Client: An arginine, R40 once the chain is numbered, stands out at this site: it is a positive charge among mostly greasy neighbors, and the binder sets a lysine beside it. The target is a winged helix-turn-helix transcriptional regulator from Streptomyces asoensis, a protein of a DNA-binding family. Here are the starting sequences.
Target: MPGTRPALAQALREGPRRRRELRTAIGGISDKVLTEALRRLLASGLLERRAHPEVPPRVEYALTGLGRSLVEGPMAVLGRWAVEHGDELLEAQERAQERAHEREQERARERDQGRQQGRAGKAR
Starting binder, 64 residues: SKKERMKRIFKIIVKILEDIFIEYFGLSPDEAEKIVKTLFLLYFLFGGDKYAEQFKEPIAELVQ

Predicted complex (target, then binder):
């Protein structure tokens, strides 16, 4: 019996989806938020709505050619980069925060060295 | 945890993209936020690669 484990490929859905399927895939998204996102995607030309004249009507959402190129091009590259360099990015951010903290400590030390009243001691 | 690391990585990338849209394309912060959320939502729902799957949870949190 051949190994038929299509769960991962099916979980990475590439074909048309009904609104309900999109909502279930995200989990916890409100209807209002999903409707607004779909409206923006439709208006941008990245997604298209396919209405089938059944009773009741069946509506699905699918990538346009442009939407597919965006997802498979720049977004896929970004996703790959984020996975491959993410730990590096975290380390870079942490070092930047450490340097900012050190500069604040230096400024605080300089303020303490210049504390008031110390100038009066040089009067001679 | 590894799960918290992925969420933090994702949040940094989201912030970088929002800043790019604000600084170089002149969008308001609200517009930049909506565009970035929408792009990642599109990628999660219709992206067919293994990297999209690793961002499933952070993207779900982002769009809520």

Consultant: One caution applies throughout: both the structures and the outcomes here are computed at the binding interface, not measured. In the starting model, binder helix 1 lies along target residues L89 and L90, with R5 paired to D87 and R8 to E94. Helix 2 fills the greasy center, around L22, I26, L63 and M75. Helix 3 covers G79 and V83. All mutations are in the binder.

Client: The first round combines F40L and G48R. F40, on helix 2, packs against the target's M75 and L78; G48, in a loop, only grazes E14. What happens?

Consultant: Predicted affinity falls, so the start remains the current lead. L40 keeps only a faint contact with M75. R48 forms a salt bridge with the target's E72 but also sits near R68, a like charge. The smaller side chain at 40 may cost more than the new charge pair returns, though the two changes aren't separated.

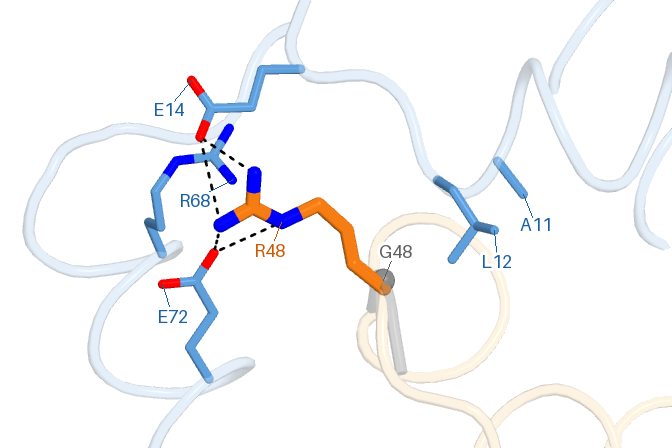
Close-up of G48R, with the old side chain gray, the new one orange and target residues A11, L12, E14, R68 and E72 blue. Each close-up shows one of several predicted models, with close polar atoms joined by dashes; the discussion ignores those that don't recur across predictions.

Client: Next, F40Q with F55L. F40 has the same contacts as before, and F55, on helix 3, covers the target's G79, A82 and V83.

Consultant: This one is predicted to bind far worse, and the current lead stands. The modelled pose is too uncertain for its contacts to be read. A plausible reason is that both changes remove an aromatic ring from a greasy surface, but the blame can't be divided.

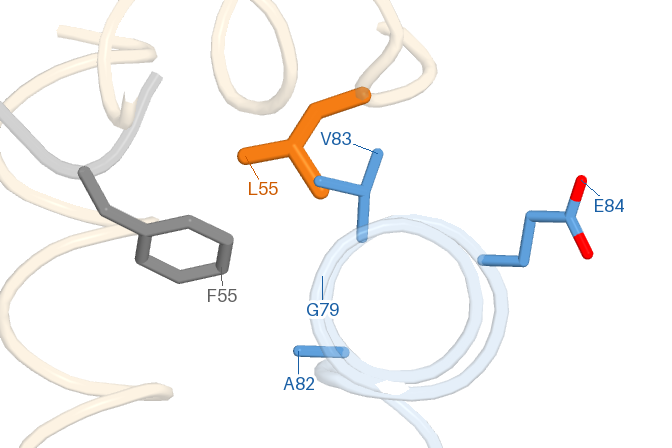
Close-up of F55L, laid onto the earlier design's pose, with target residues G79, A82, V83 and E84.

Client: Now L41I and L45I, both on helix 2. L41 packs on the target's I26, and L45 on L22 and I26.

Consultant: Predicted affinity rises, and this pair becomes the current lead. I41 now reaches I26, I29 and A37, while I45 keeps L22 and I26. Nearby, T38 gains A37, although F40 lets go of L78. Isoleucine is as greasy as leucine but differently branched, which may suit this patch better; the pair doesn't show which change matters more.

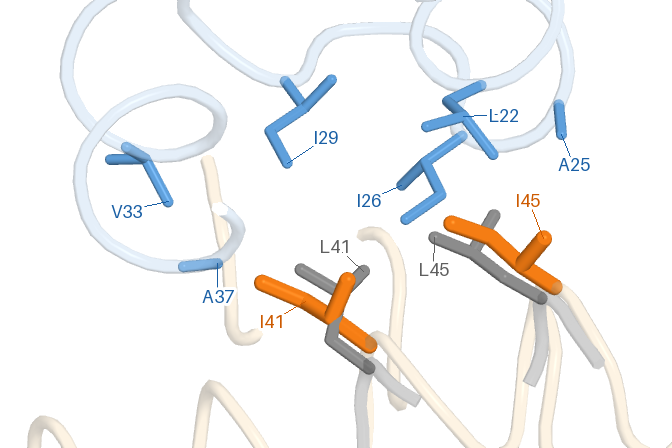
Close-up of L41I and L45I, with target residues L22, A25, I26, I29, V33 and A37.

Client: From that lead, R5A and Y43F. R5, on helix 1, bridges to the target's D87 and packs on L90; Y43, on helix 2, packs on M75 and A76.

Consultant: It is inferior by the score, and by a wide margin, so neither mutation is kept. A5 loses D87 and scarcely meets L90, whereas F43 holds both of its contacts. The lost charge pair is the likelier cause, but it isn't isolated.

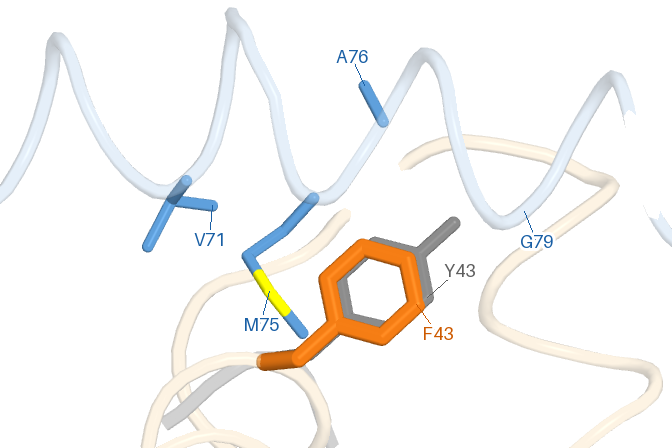
Close-up of Y43F, with target residues V71, M75, A76 and G79.

Client: What about F46M with D49F? F46, near the end of helix 2, packs on the target's R17, L47, L63 and V71. D49, in the loop beyond, just brushes A76.

Consultant: Predicted affinity drops sharply, and the lead is unchanged. M46 retains only L63, and F49 finds no steady partner on the target. Swapping a broad ring for a slimmer chain probably leaves the pocket underfilled.

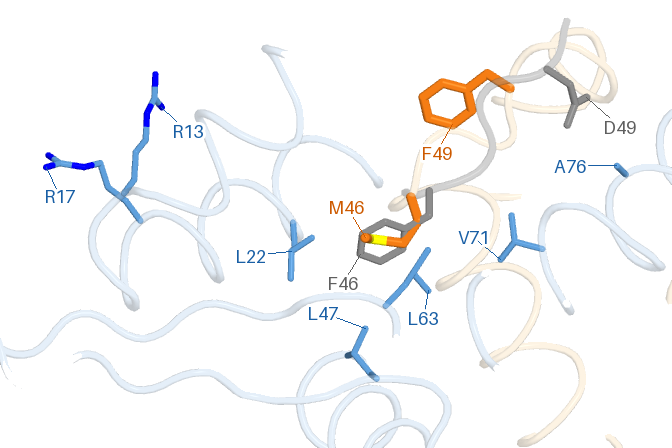
Close-up of F46M and D49F, with target residues R13, R17, L22, L47, L63, V71 and A76.

Client: The same two positions again, as F46E and D49M, replacing the same contacts.

Consultant: Again the design is predicted to bind much worse, and it is set aside. E46 does find partners: a salt bridge with the target's R68, a hydrogen bond to the backbone of L63, and packing on G15, P16, A62 and L63. M49 has no steady contact. The new polar contacts probably don't repay the cost of putting a charge where a greasy ring sat.

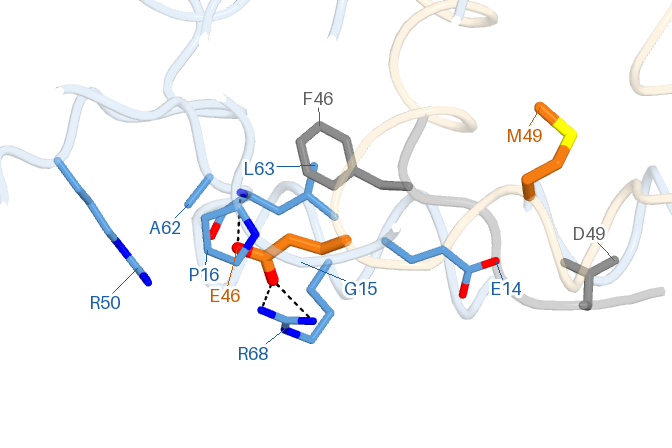
Close-up of F46E and D49M, with target residues E14, G15, P16, R50, A62, L63 and R68.

Client: Then F46I with Q64L. F46 still holds R17, L47, L63 and V71, and Q64, at the tail, rests on the target's G28.

Consultant: Far inferior by the score, so the lead holds. The model settles on no dependable pose, and the new contacts can't be described. Isoleucine is greasy but smaller than phenylalanine and has no ring, which may be part of the problem; Q64L could contribute too.

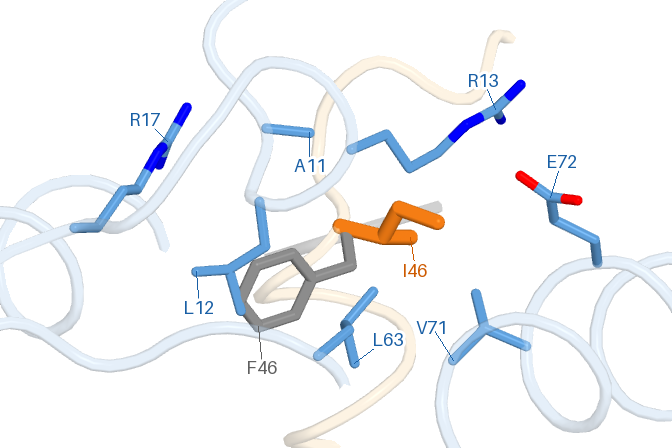
Close-up of F46I, with target residues A11, L12, R13, R17, L63, V71 and E72.

Client: R5 returns as R5Q, alongside L39I. R5 bridges to D87 and packs on L90; L39, on helix 2, packs on M75.

Consultant: A large fall in predicted affinity, and no change of lead. Q5 still packs on the target's L90 but loses the salt bridge to D87, while I39 keeps M75. Glutamine is polar but uncharged, so the missing charge pair is a reasonable suspect.

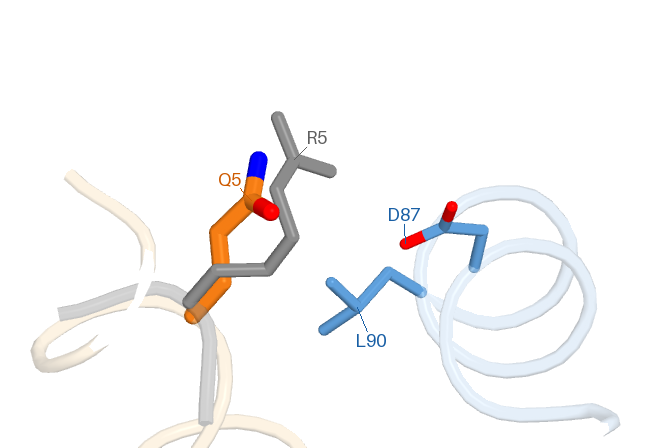
Close-up of R5Q, with target residues D87 and L90.

Client: The next round is F44R and Y51A. F44, on helix 2, packs on the target's A25 and I26; Y51, on helix 3, covers G79, R80 and V83.

Consultant: The pair is predicted to bind far worse and goes no further. No trustworthy pose emerges, so the contacts offer no explanation. Chemically, one change brings a charge to a greasy spot and the other strips away a large ring; either could hurt.

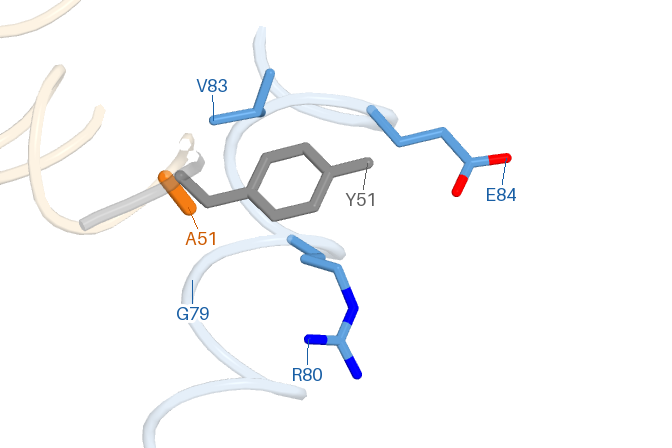
Close-up of Y51A, with target residues G79, R80, V83 and E84.

Client: Now the lysine beside R40: K34M, with F55Y. K34 packs on R40 despite the like charge, and F55 lies over G79, A82 and V83.

Consultant: Predicted affinity falls steeply; the lead stays. M34 packs on the target's E36 and R40 without the like charge, but Y55 hardly meets V83, and F44 loses both A25 and I26. The added hydroxyl may fit poorly in F55's greasy surroundings, though K34M isn't cleared.

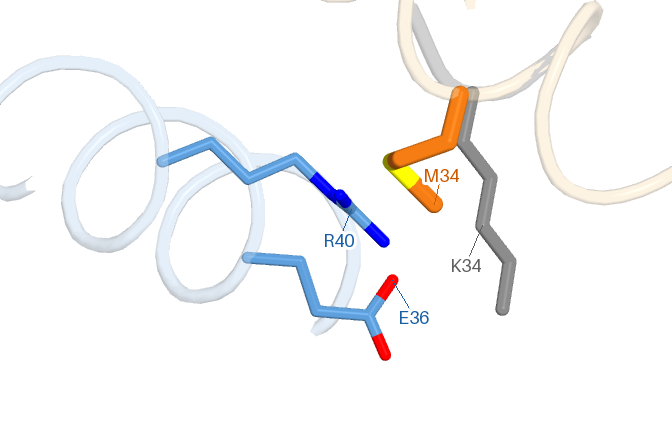
Close-up of K34M, with target residues E36 and R40.

Client: I41M and Q54N come next. I41 packs on the target's I26, I29 and A37; Q54, on helix 3, packs on V83.

Consultant: This is much inferior by the score, and the lead is retained. M41 keeps I26 and A37 but drops I29, and N54 still touches V83. K34 and T38 also lose contacts nearby. Methionine's longer, unbranched chain may suit this patch less well than isoleucine.

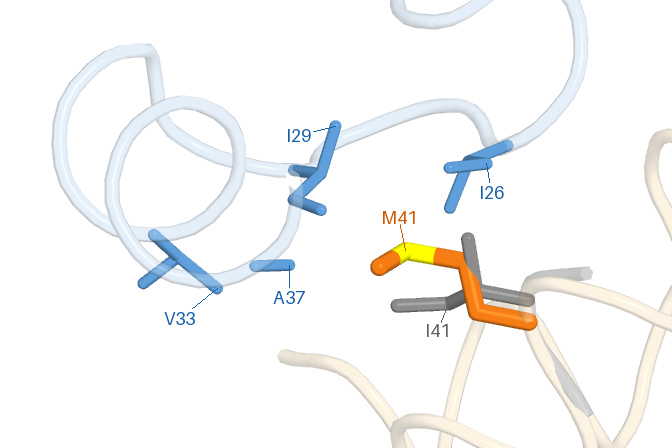
Close-up of I41M, with target residues I26, I29, V33 and A37.

Client: Then I13L with Q54M. I13, on helix 1, packs on the target's L78 and A82, and Q54 on V83.

Consultant: The design is predicted to bind better, and both mutations join the current lead. L13 keeps only A82, and M54 stays on V83. Elsewhere M6 gains V83, I9 gains A82 and I16 gains W81, while F46 loses R17 and F55 loses A82. A greasier side chain against V83 may help, but the gain can't be assigned to either mutation.

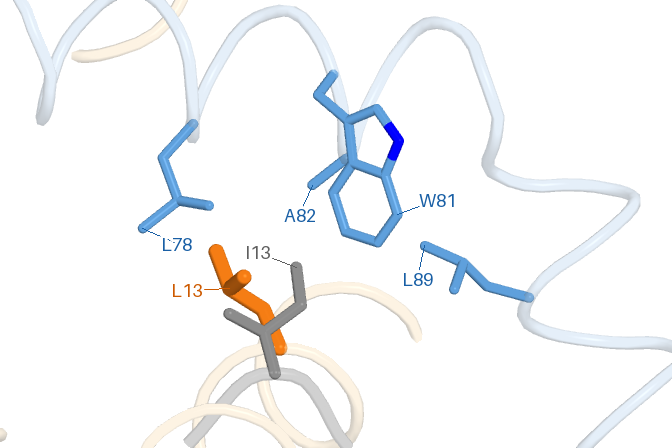
Close-up of I13L, with target residues L78, W81, A82 and L89.

Client: From the new lead, K34I and A60F. K34 still sits against R40, and A60, on helix 3, merely skims the target's I26 and G27.

Consultant: Predicted affinity plunges, and the lead is kept. I34 packs on R40 without a charge, and F60 packs on G27 and G28. Meanwhile M6 loses V83, I16 loses W81 and T38 loses A37. The bulky ring may disturb how the helices sit, but that is only a guess.

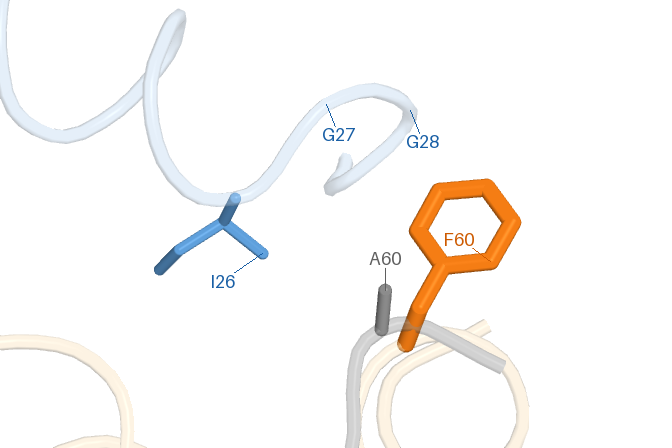
Close-up of A60F, with target residues I26, G27 and G28.

Client: What of K34D with Q64N? The old residues touch R40 and G28 respectively.

Consultant: Predicted affinity is essentially unchanged, so the lead isn't replaced. D34 forms a salt bridge with the target's R40, and N64 hydrogen-bonds to the backbone of G28 and S30 while packing on I29. M6 and I16 lose V83 and W81, which may offset those gains.

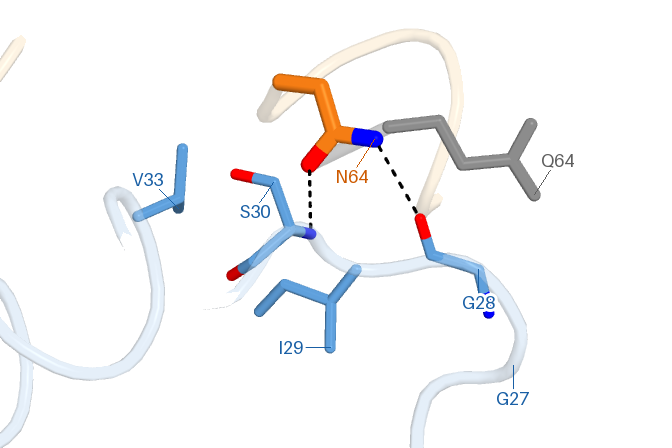
Close-up of Q64N, with target residues G27, G28, I29, S30 and V33.

Client: Helix 1 again, with L13F and L17K. L13 packs on the target's A82, and L17 on L78.

Consultant: It is predicted to bind far worse, and the lead remains. With no reliable pose, the contacts can't say why. A larger ring at 13 and a charge facing greasy L78 are both plausible burdens.

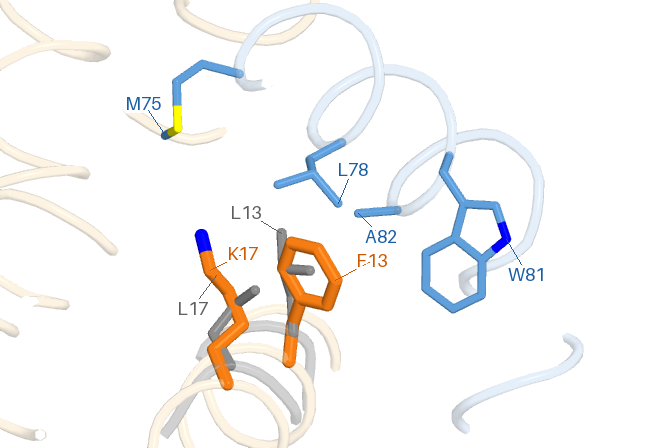
Close-up of L13F and L17K, with target residues M75, L78, W81 and A82.

Client: Next, Y51E with Q64N. Y51 covers G79, R80 and V83, and Q64 touches G28.

Consultant: Predicted affinity falls, though not drastically, and the lead stays. E51 still packs on the same three target residues, and N64 makes the backbone hydrogen bonds seen with K34D. Since Q64N was part of an even result there, losing the aromatic ring at 51 is the likelier cost, without being proven.

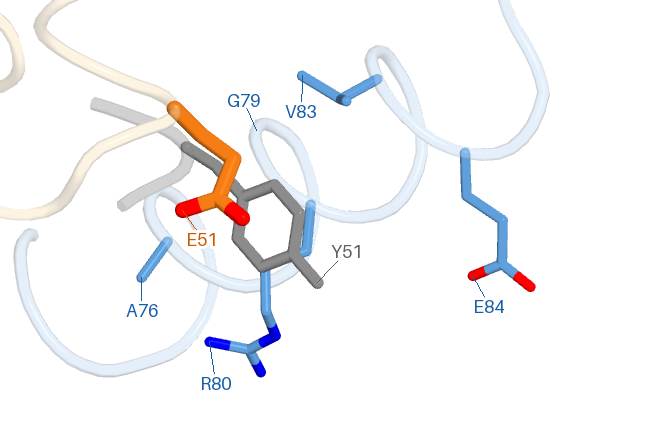
Close-up of Y51E, with target residues A76, G79, R80, V83 and E84.

Client: And R5K with L42A? R5 holds D87 and L90. L42, on helix 2, fills a pocket of L41, L46, L47, L63 and V71.

Consultant: Inferior by the score, so the lead is untouched. K5 keeps both the salt bridge and L90, but A42 reaches only the target's L41. Alanine is probably too small for that pocket, though R5K isn't excluded.

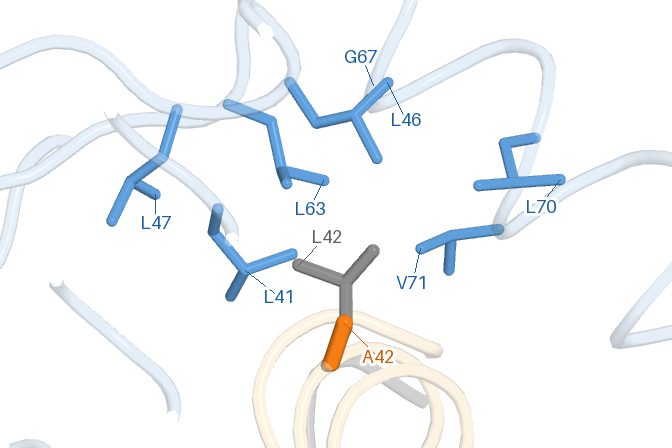
Close-up of L42A, with target residues L41, L46, L47, L63, G67, L70 and V71.

Client: So which design ends up best?

Consultant: The one carrying L41I, L45I, I13L and Q54M, predicted to bind far better than the start.
Final binder: SKKERMKRIFKILVKILEDIFIEYFGLSPDEAEKIVKTLFILYFIFGGDKYAEMFKEPIAELVQ

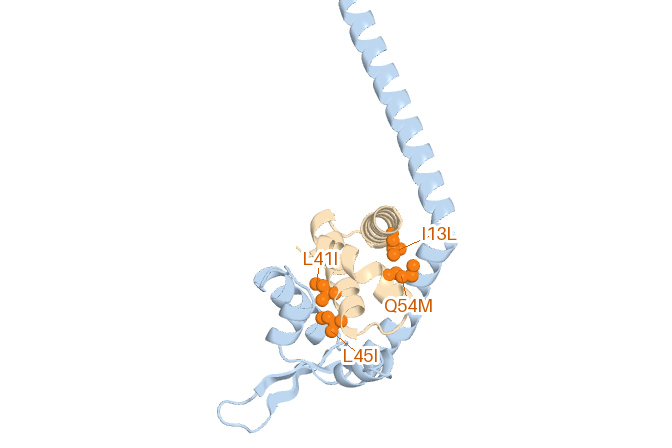
The whole final complex, target pale blue and binder pale orange, with the side chains that differ from the start as orange spheres.

Client: What does this target want from a binder?

Consultant: The predictions favor a greasy helix 2 at the center. Position 46 wants a phenylalanine: methionine, glutamate and isoleucine all came with steep losses, each beside a second mutation. Large greasy side chains also look favored at 40 and 42, and isoleucine at 41 over leucine or methionine.

On helix 1, position 5 wants a positive charge for D87. Both neutral replacements sat in much weaker designs; lysine keeps the contact, but its own effect is unresolved. On helix 3, aromatic residues look favored at 51 and phenylalanine at 55, while methionine at 54 is part of the best design.

Near R40, an acid at 34 is tolerated and pairs with it, whereas greasy replacements appeared only in losing combinations. Asparagine at 64 also looks tolerable. Avoid trimming the rings or placing charges in the greasy center, even when a new salt bridge looks tempting. Most of these mutations came in pairs, so single changes would be the way to settle each point.